The starting design was a 120-residue nanobody directed against a putative NTP-binding protein from Gammaproteobacteria that contains a STAS domain. All binding outcomes here are predictions drawn from computed structures of the complex, and nothing was measured. Residues are numbered sequentially along each chain, not by an antibody scheme.

Target sequence: MSGLNIIDKGAGHYLVEGDLTFATIDKQTVKSLSFLTAYKEITLDLGQVRNTDSAGLALMIEWIKYCRAKRTLLRFSNVPKQLLSMARLSGFDQDAHFAVHLG

Starting nanobody: QVQLQESGGGLVQAGGSLRLSCAASGSTSDIATMGWYRQAPGKQRELVAHSIFPGINLYADSVKGRFTISRDNAKNTVYLQMNSLKPEDTAVYYCNAIRLGDGGGEYDYWGQGTQVTVSS

The predicted pose of the binder on its target:
Amino acid sequence: MSGLNIIDKGAGHYLVEGDLTFATIDKQTVKSLSFLTAYKEITLDLGQVRNTDSAGLALMIEWIKYCRAKRTLLRFSNVPKQLLSMARLSGFDQDAHFAVHLG
Amino acid sequence: QVQLQESGGGLVQAGGSLRLSCAASGSTSDIATMGWYRQAPGKQRELVAHSIFPGINLYADSVKGRFTISRDNAKNTVYLQMNSLKPEDTAVYYCNAIRLGDGGGEYDYWGQGTQVTVSS
């Protein structure tokens, strides 16, 4: 069964593992991402993401929107090249959440 | 209102396994997340695992690879399979549920806790 695990590494650093896809997301899920407010600054490390698609990009945008509404600084690190390519095609590659963490 | 009932705690030797269960009752239709925290004597309550959505889970680093959370939405029940238990896992384990309100509010509910004791 594909899925996504998020590991709390401490101090606002989270490791994301597995498939970053839109297969099971609904509005209730995006509204209840309260772990993203446990710290004022959150880094989501995507280095262990196995598979992504365009729905995965949409999920990341929902994470950004949620954190903005809650006044949490959100950053992504180790963003997979496939996601970066999709972000460029969609015009999001200059967004600070993506551009700063392209290393 | 939501009521949470934990079960499955107990005494186990190091290296052993336990499975915790938590069933939610009451106004359960808007429960978004269910999960587990723990508190050892003299320590702050800490996250163990949350089922944020079926297929999307959050774990503390200290339990990654040893504990597995799962959720049965039809029964409003969350499970925590705890393998390779260590004395450091000794704590009261609390079930937590977050219910969404219509105005965008989130309401936390907590169980009474179940004791897990891991002997060396």

The nanobody's CDR2 lay along a target strand, with Gly55, Asn57, Tyr59 and the framework residue Asp61 hydrogen-bonded, backbone to backbone, along the target's Leu4, Ile6 and Asp8. Binder Asp61 and Lys64 formed salt bridges to target Lys9 and Glu17, respectively. Nearby, binder Ile52 and Leu58 rested against the target's helical Phe35, and binder Phe53 against target Asp26 and Thr29.

The first trial introduced p.Thr33Ile and p.Asn57Ser, which together were predicted to loosen binding greatly. Thr33 in CDR1 had grazed target Ser32, while Asn57 in CDR2 had paired with the target strand. The variant could not be placed reliably, and this trial alone could not separate the swaps.

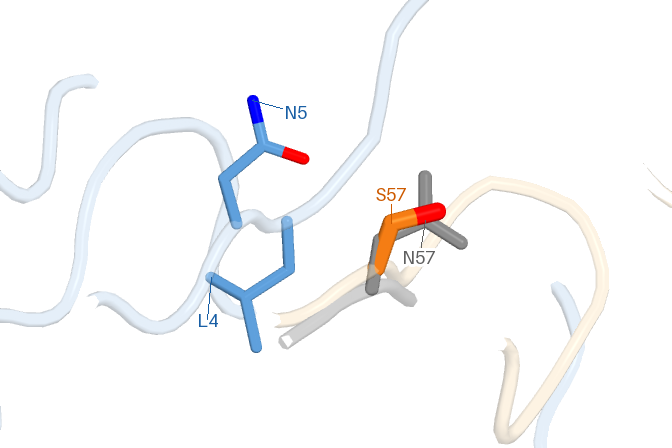
The p.Asn57Ser swap near target Leu4 and Asn5, with the variant laid onto the earlier pose, the old side chain in gray, the new one in orange and target residues in blue. In every panel, a dashed line is a polar contact in that particular model; a bond that most other predictions lack is treated as absent in the text.

With p.Asn57Ser alone, the complex was predicted to hold about as tightly as the working design, which stayed unchanged. Serine kept the bonds to target Leu4 and Ile6, which are made by the main chain. The previous loss therefore probably involved Ile33, perhaps through its added bulk.

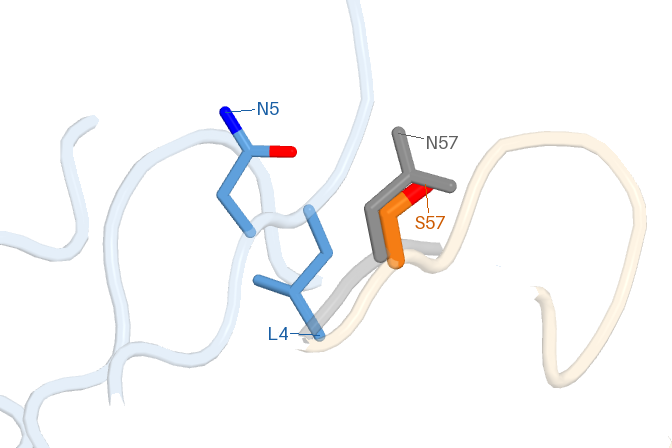
The p.Asn57Ser swap beside target Leu4 and Asn5.

Comparing p.Phe53Leu plus p.Glu106Asn with the working design gave the latter a large predicted advantage. The swaps removed a CDR2 ring lying against target Asp26 and Thr29 and a CDR3 charge at the fringe of target Lys31, Ser34 and Tyr66. No dependable arrangement emerged, and either could have been responsible.

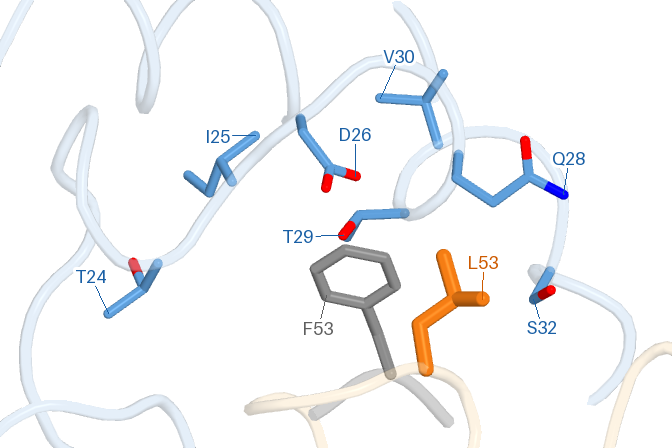
The p.Phe53Leu swap among target residues including Asp26, Gln28 and Thr29.

For p.Glu106Gln, predicted binding deteriorated sharply. Glutamine keeps nearly the shape of glutamate without the charge, yet the model no longer settled on a pose. The light contacts of Glu106 hardly explained this, although attraction to target Lys31 may have mattered.

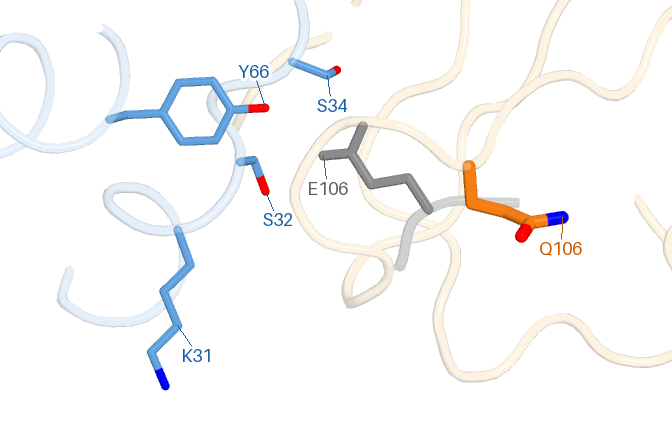
The p.Glu106Gln swap near target Lys31, Ser32, Ser34 and Tyr66.

Engineered into the working design, p.Asn57Arg tightened predicted binding and was carried forward. Arginine kept the strand pairing and added a hydrogen bond to target Asn5. Binder Ile56 also came against target Ile6, while binder Phe53 left target Asp26. The gain may have reflected this resettling of CDR2 as much as the new bond.

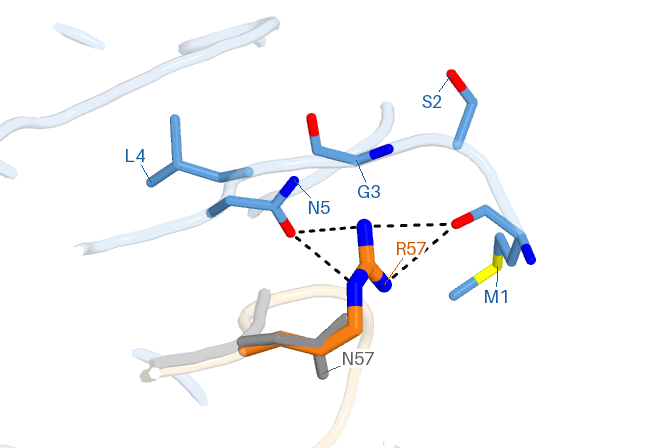
The p.Asn57Arg swap beside target residues Met1 to Asn5.

The variant carrying p.Thr33Val, p.Phe53Pro and p.Asp108Pro was predicted to bind more tightly and became the working design. Val33, like the similarly sized threonine, only brushed target Ser32, and position 108 in CDR3 had no lasting contact before or after. Whereas Phe53 had by now only skimmed target Thr29, Pro53 hydrogen-bonded to it through its backbone. Binder Ile52 moved from target Phe35 to Thr29, and binder Pro54 settled against the target's loop residues Thr24 and Ile25. Proline may have stiffened CDR2 in a useful shape, but no swap was tested separately.

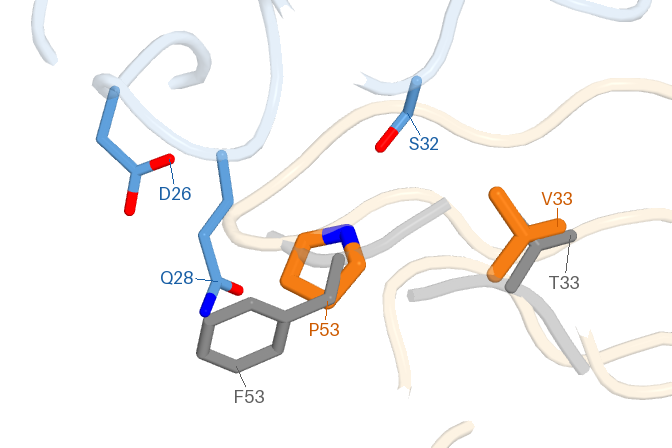
The p.Phe53Pro and p.Thr33Val swaps with target Asp26, Gln28 and Ser32.

Between p.Ile98Asn and the working design, the predicted advantage went to the variant, which was adopted. In CDR3, a hydrophobic side chain that had scarcely reached target Ser34 became an amide hydrogen-bonded to it. Binder Leu100 also gained contact with target Gln28, and binder Glu106 with target Ser32. Giving the serine a polar partner apparently helped seat the loop.

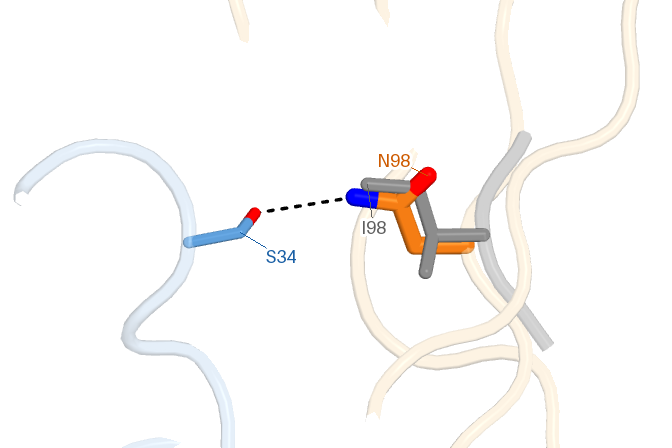
The p.Ile98Asn swap beside target Ser34.

With p.Gly104Leu, predicted binding fell steeply. Neither residue at this CDR3 position held a persistent contact, but binder Glu106 lost target Ser32, and binder Gly55 and Ile56 lost their hold on target Thr24. The effect seemed indirect, perhaps because glycine permits backbone angles that leucine resists.

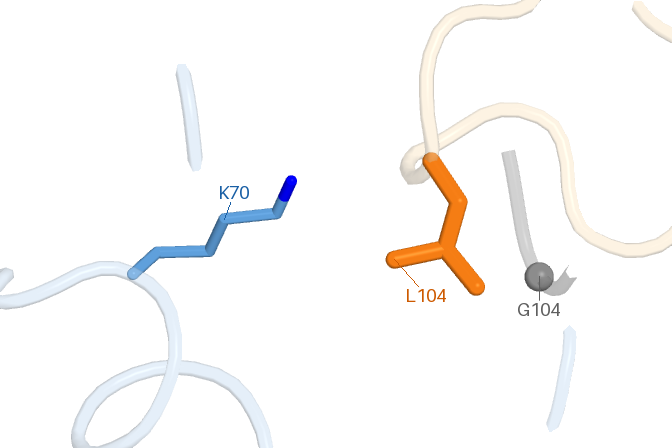
The p.Gly104Leu swap near target Lys70, with the old binder laid onto the new pose.

Introducing p.Leu58Glu loosened predicted binding drastically. Leu58 in CDR2 had nestled against target Ile6, Tyr14 and Phe35, and the variant found no convincing fit. Stripping water from a carboxylate is costly, and this largely nonpolar patch probably offered little in return.

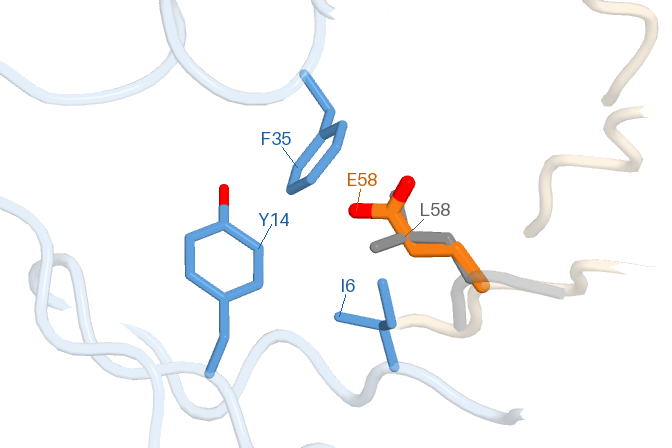
The p.Leu58Glu swap near target Ile6, Tyr14 and Phe35, with the variant laid onto the earlier pose.

The complex with p.Arg57Glu and p.Leu100Arg was predicted to be far weaker than that of the working design, and its geometry was uncertain. One swap reversed a charge on the paired strand. The other put a positive charge where Leu100 in CDR3 had leaned on target Gln28 and Lys31. Repulsion from the lysine was plausible but was not isolated.

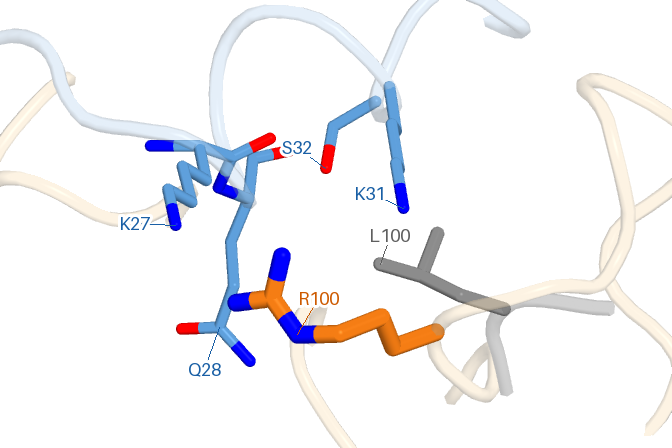
The p.Leu100Arg swap near target Lys27, Gln28, Lys31 and Ser32, with the variant laid onto the earlier pose.

Set against the working design, p.Arg57Leu produced roughly a tie in predicted binding, and arginine was retained. Leucine preserved the backbone bonds to target Leu4 and Ile6, although binder Gly55 and Ile56 slipped from target Thr24. Position 57 evidently did not need a positive charge, and the bond from Arg57 to target Asn5 had already faded from the working design.

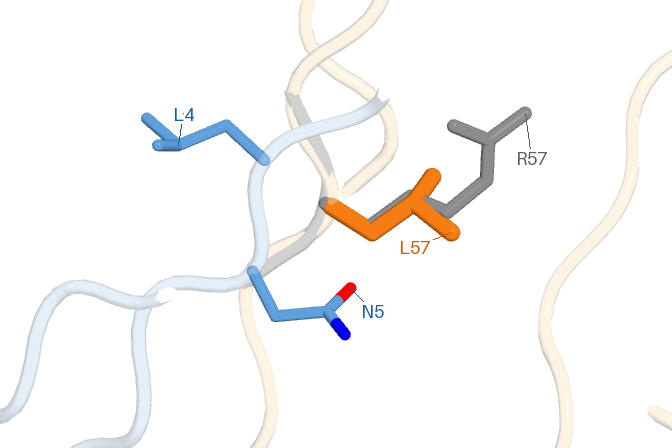
The p.Arg57Leu swap beside target Leu4 and Asn5.

For p.Leu100Met, predicted binding deteriorated. Methionine kept contact with target Lys31 but not Gln28. Binder Val33 drew closer to target Ser32, but binder Ala32 lost target Gln28, and binder Glu106 lost both its contact with target Ser32 and its bond to the backbone of target Leu33. Branched leucine may have braced this region better than flexible methionine.

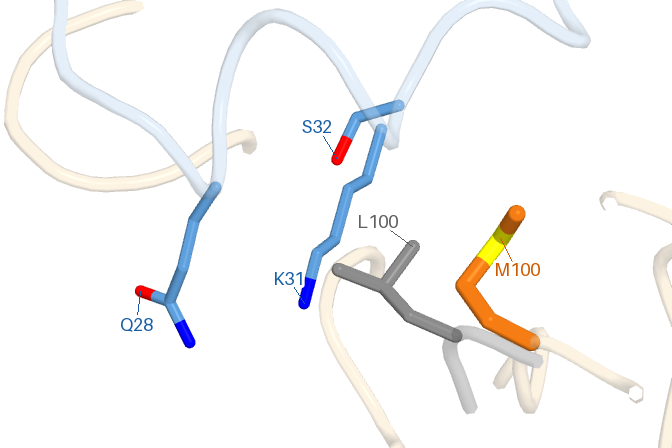
The p.Leu100Met swap near target Gln28, Lys31 and Ser32.

Placed in the working design, p.Pro53Tyr was predicted to loosen binding substantially. Tyrosine kept the backbone bond to target Thr29 but gave up proline's contact with target Gln28, and binder Ile56 parted from target Thr24. This suggested that proline's compact, rigid ring mattered beyond the hydrogen bond.

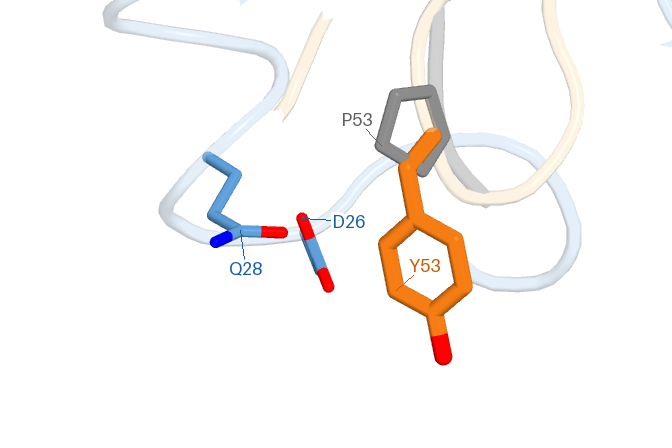
The p.Pro53Tyr swap near target Asp26 and Gln28.

The variant with p.Arg57Glu alone was predicted to bind much less tightly than the working design. No trustworthy pose remained, so this swap could have accounted for the earlier loss alongside p.Leu100Arg. Since asparagine, serine, arginine and leucine had all supported the pairing with target Leu4 and Ile6, negative charge was the likely difficulty, though the contacts did not show why.

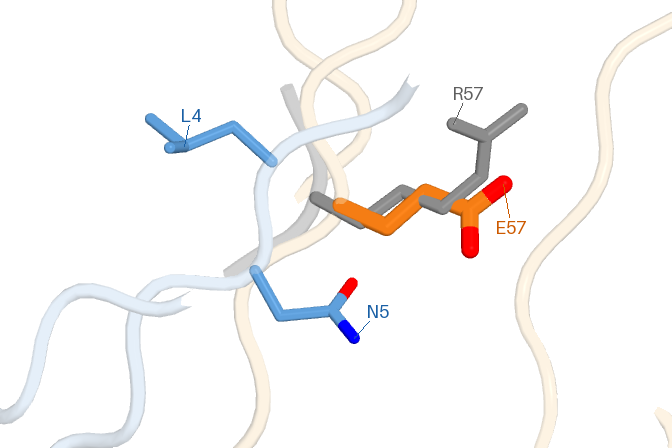
The p.Arg57Glu swap near target Leu4 and Asn5, with the variant laid onto the earlier pose.

Against the combination of p.Ala32Phe, p.Ile52Val and p.Gly55Thr, the working design held a wide predicted advantage. Ala32 in CDR1 had touched target Gln28, Ile52 had rested on target Thr29, and Gly55 had bonded to the backbones of target Leu4 and Thr24. The variant's placement was unresolved. Crowding at 32, lost packing at 52 or backbone strain at 55 could each have contributed.

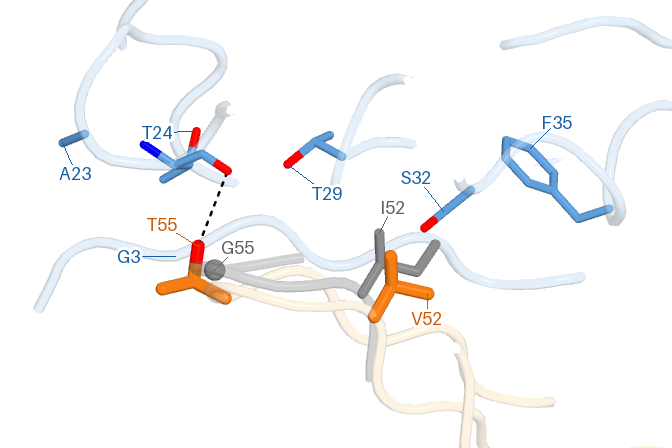
The p.Gly55Thr and p.Ile52Val swaps among target residues including Gly3, Thr24, Thr29 and Phe35.

With p.Pro54Ile and p.Leu100Val, predicted binding declined severely. Pro54 in CDR2 had fitted against the target loop from Thr24 to Asp26, and Leu100 had reached target Gln28 and Lys31. Isoleucine lacks proline's constraint and valine lacks leucine's reach, but without a credible pose or separate tests, neither could be singled out.

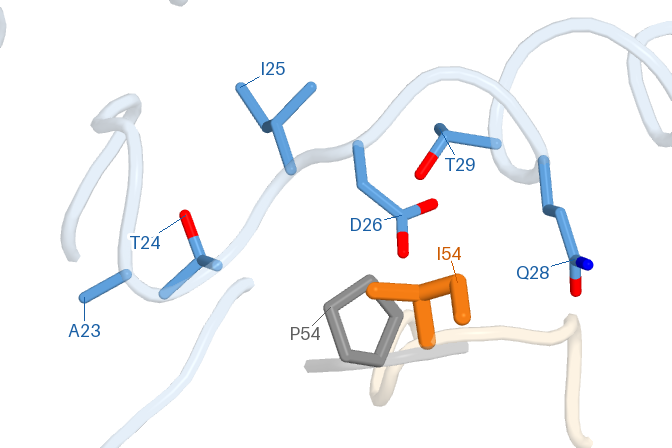
The p.Pro54Ile swap among target residues including Thr24, Ile25 and Asp26.

Engineered in together, p.Leu58Ile and p.Tyr59Thr tightened predicted binding and were carried forward. In CDR2, Ile58 still lay against target Ile6 and Phe35 but no longer Tyr14. Thr59 kept the backbone bonds to target Ile6 and Asp8 while losing tyrosine's contact with target Ile7. These thinner contacts did not explain the gain. Both new residues are β-branched and favor strands, so they may have steadied the pairing, though their separate contributions were unknown.

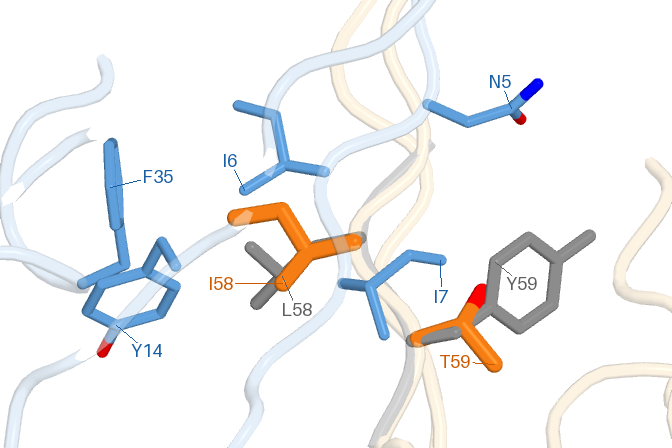
The p.Tyr59Thr and p.Leu58Ile swaps with target Asn5, Ile6, Ile7, Tyr14 and Phe35.

That variant was the best design overall, with a confidently modelled interface and far better predicted binding than the start. It carried p.Thr33Val, p.Phe53Pro, p.Asn57Arg, p.Leu58Ile, p.Tyr59Thr, p.Ile98Asn and p.Asp108Pro.

Final nanobody: QVQLQESGGGLVQAGGSLRLSCAASGSTSDIAVMGWYRQAPGKQRELVAHSIPPGIRITADSVKGRFTISRDNAKNTVYLQMNSLKPEDTAVYYCNANRLGDGGGEYPYWGQGTQVTVSS

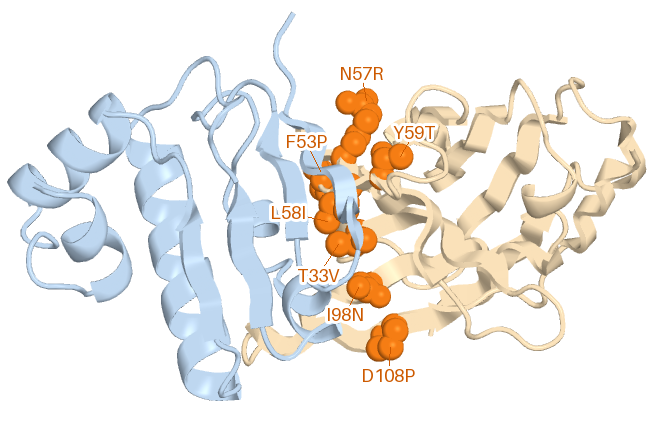
The whole final complex, with the target in pale blue, the binder in pale orange and the side chains that differ from the start as orange spheres.

For this target, the predictions favored a binder that paired its backbone with the strand from Leu4 to Asp8, using binder positions 55, 57, 59 and 61. Along that strand they favored arginine or leucine at 57 and a branched hydrophobic residue at 58 against target Ile6 and Phe35, best as isoleucine together with Thr59. The salt bridges from binder Asp61 and Lys64 to target Lys9 and Glu17 remained in the final model but were never tested by a swap.

Against the target's Thr24 to Thr29 region, the favored binder presented a compact, nonpolar turn of Ile52, Pro53, Pro54, Gly55 and Ile56, although only position 53 was varied alone. In CDR3, the predictions favored Asn98 as a polar partner for target Ser34, Leu100 against target Gln28 and Lys31, a flexible Gly104, and an acidic Glu106, which finally hydrogen-bonded to target Leu33 and Ser34. They disfavored glutamate at binder positions 57 and 58, tyrosine at 53, methionine at 100, leucine at 104, loss of the charge at 106 and, less certainly, isoleucine at 33.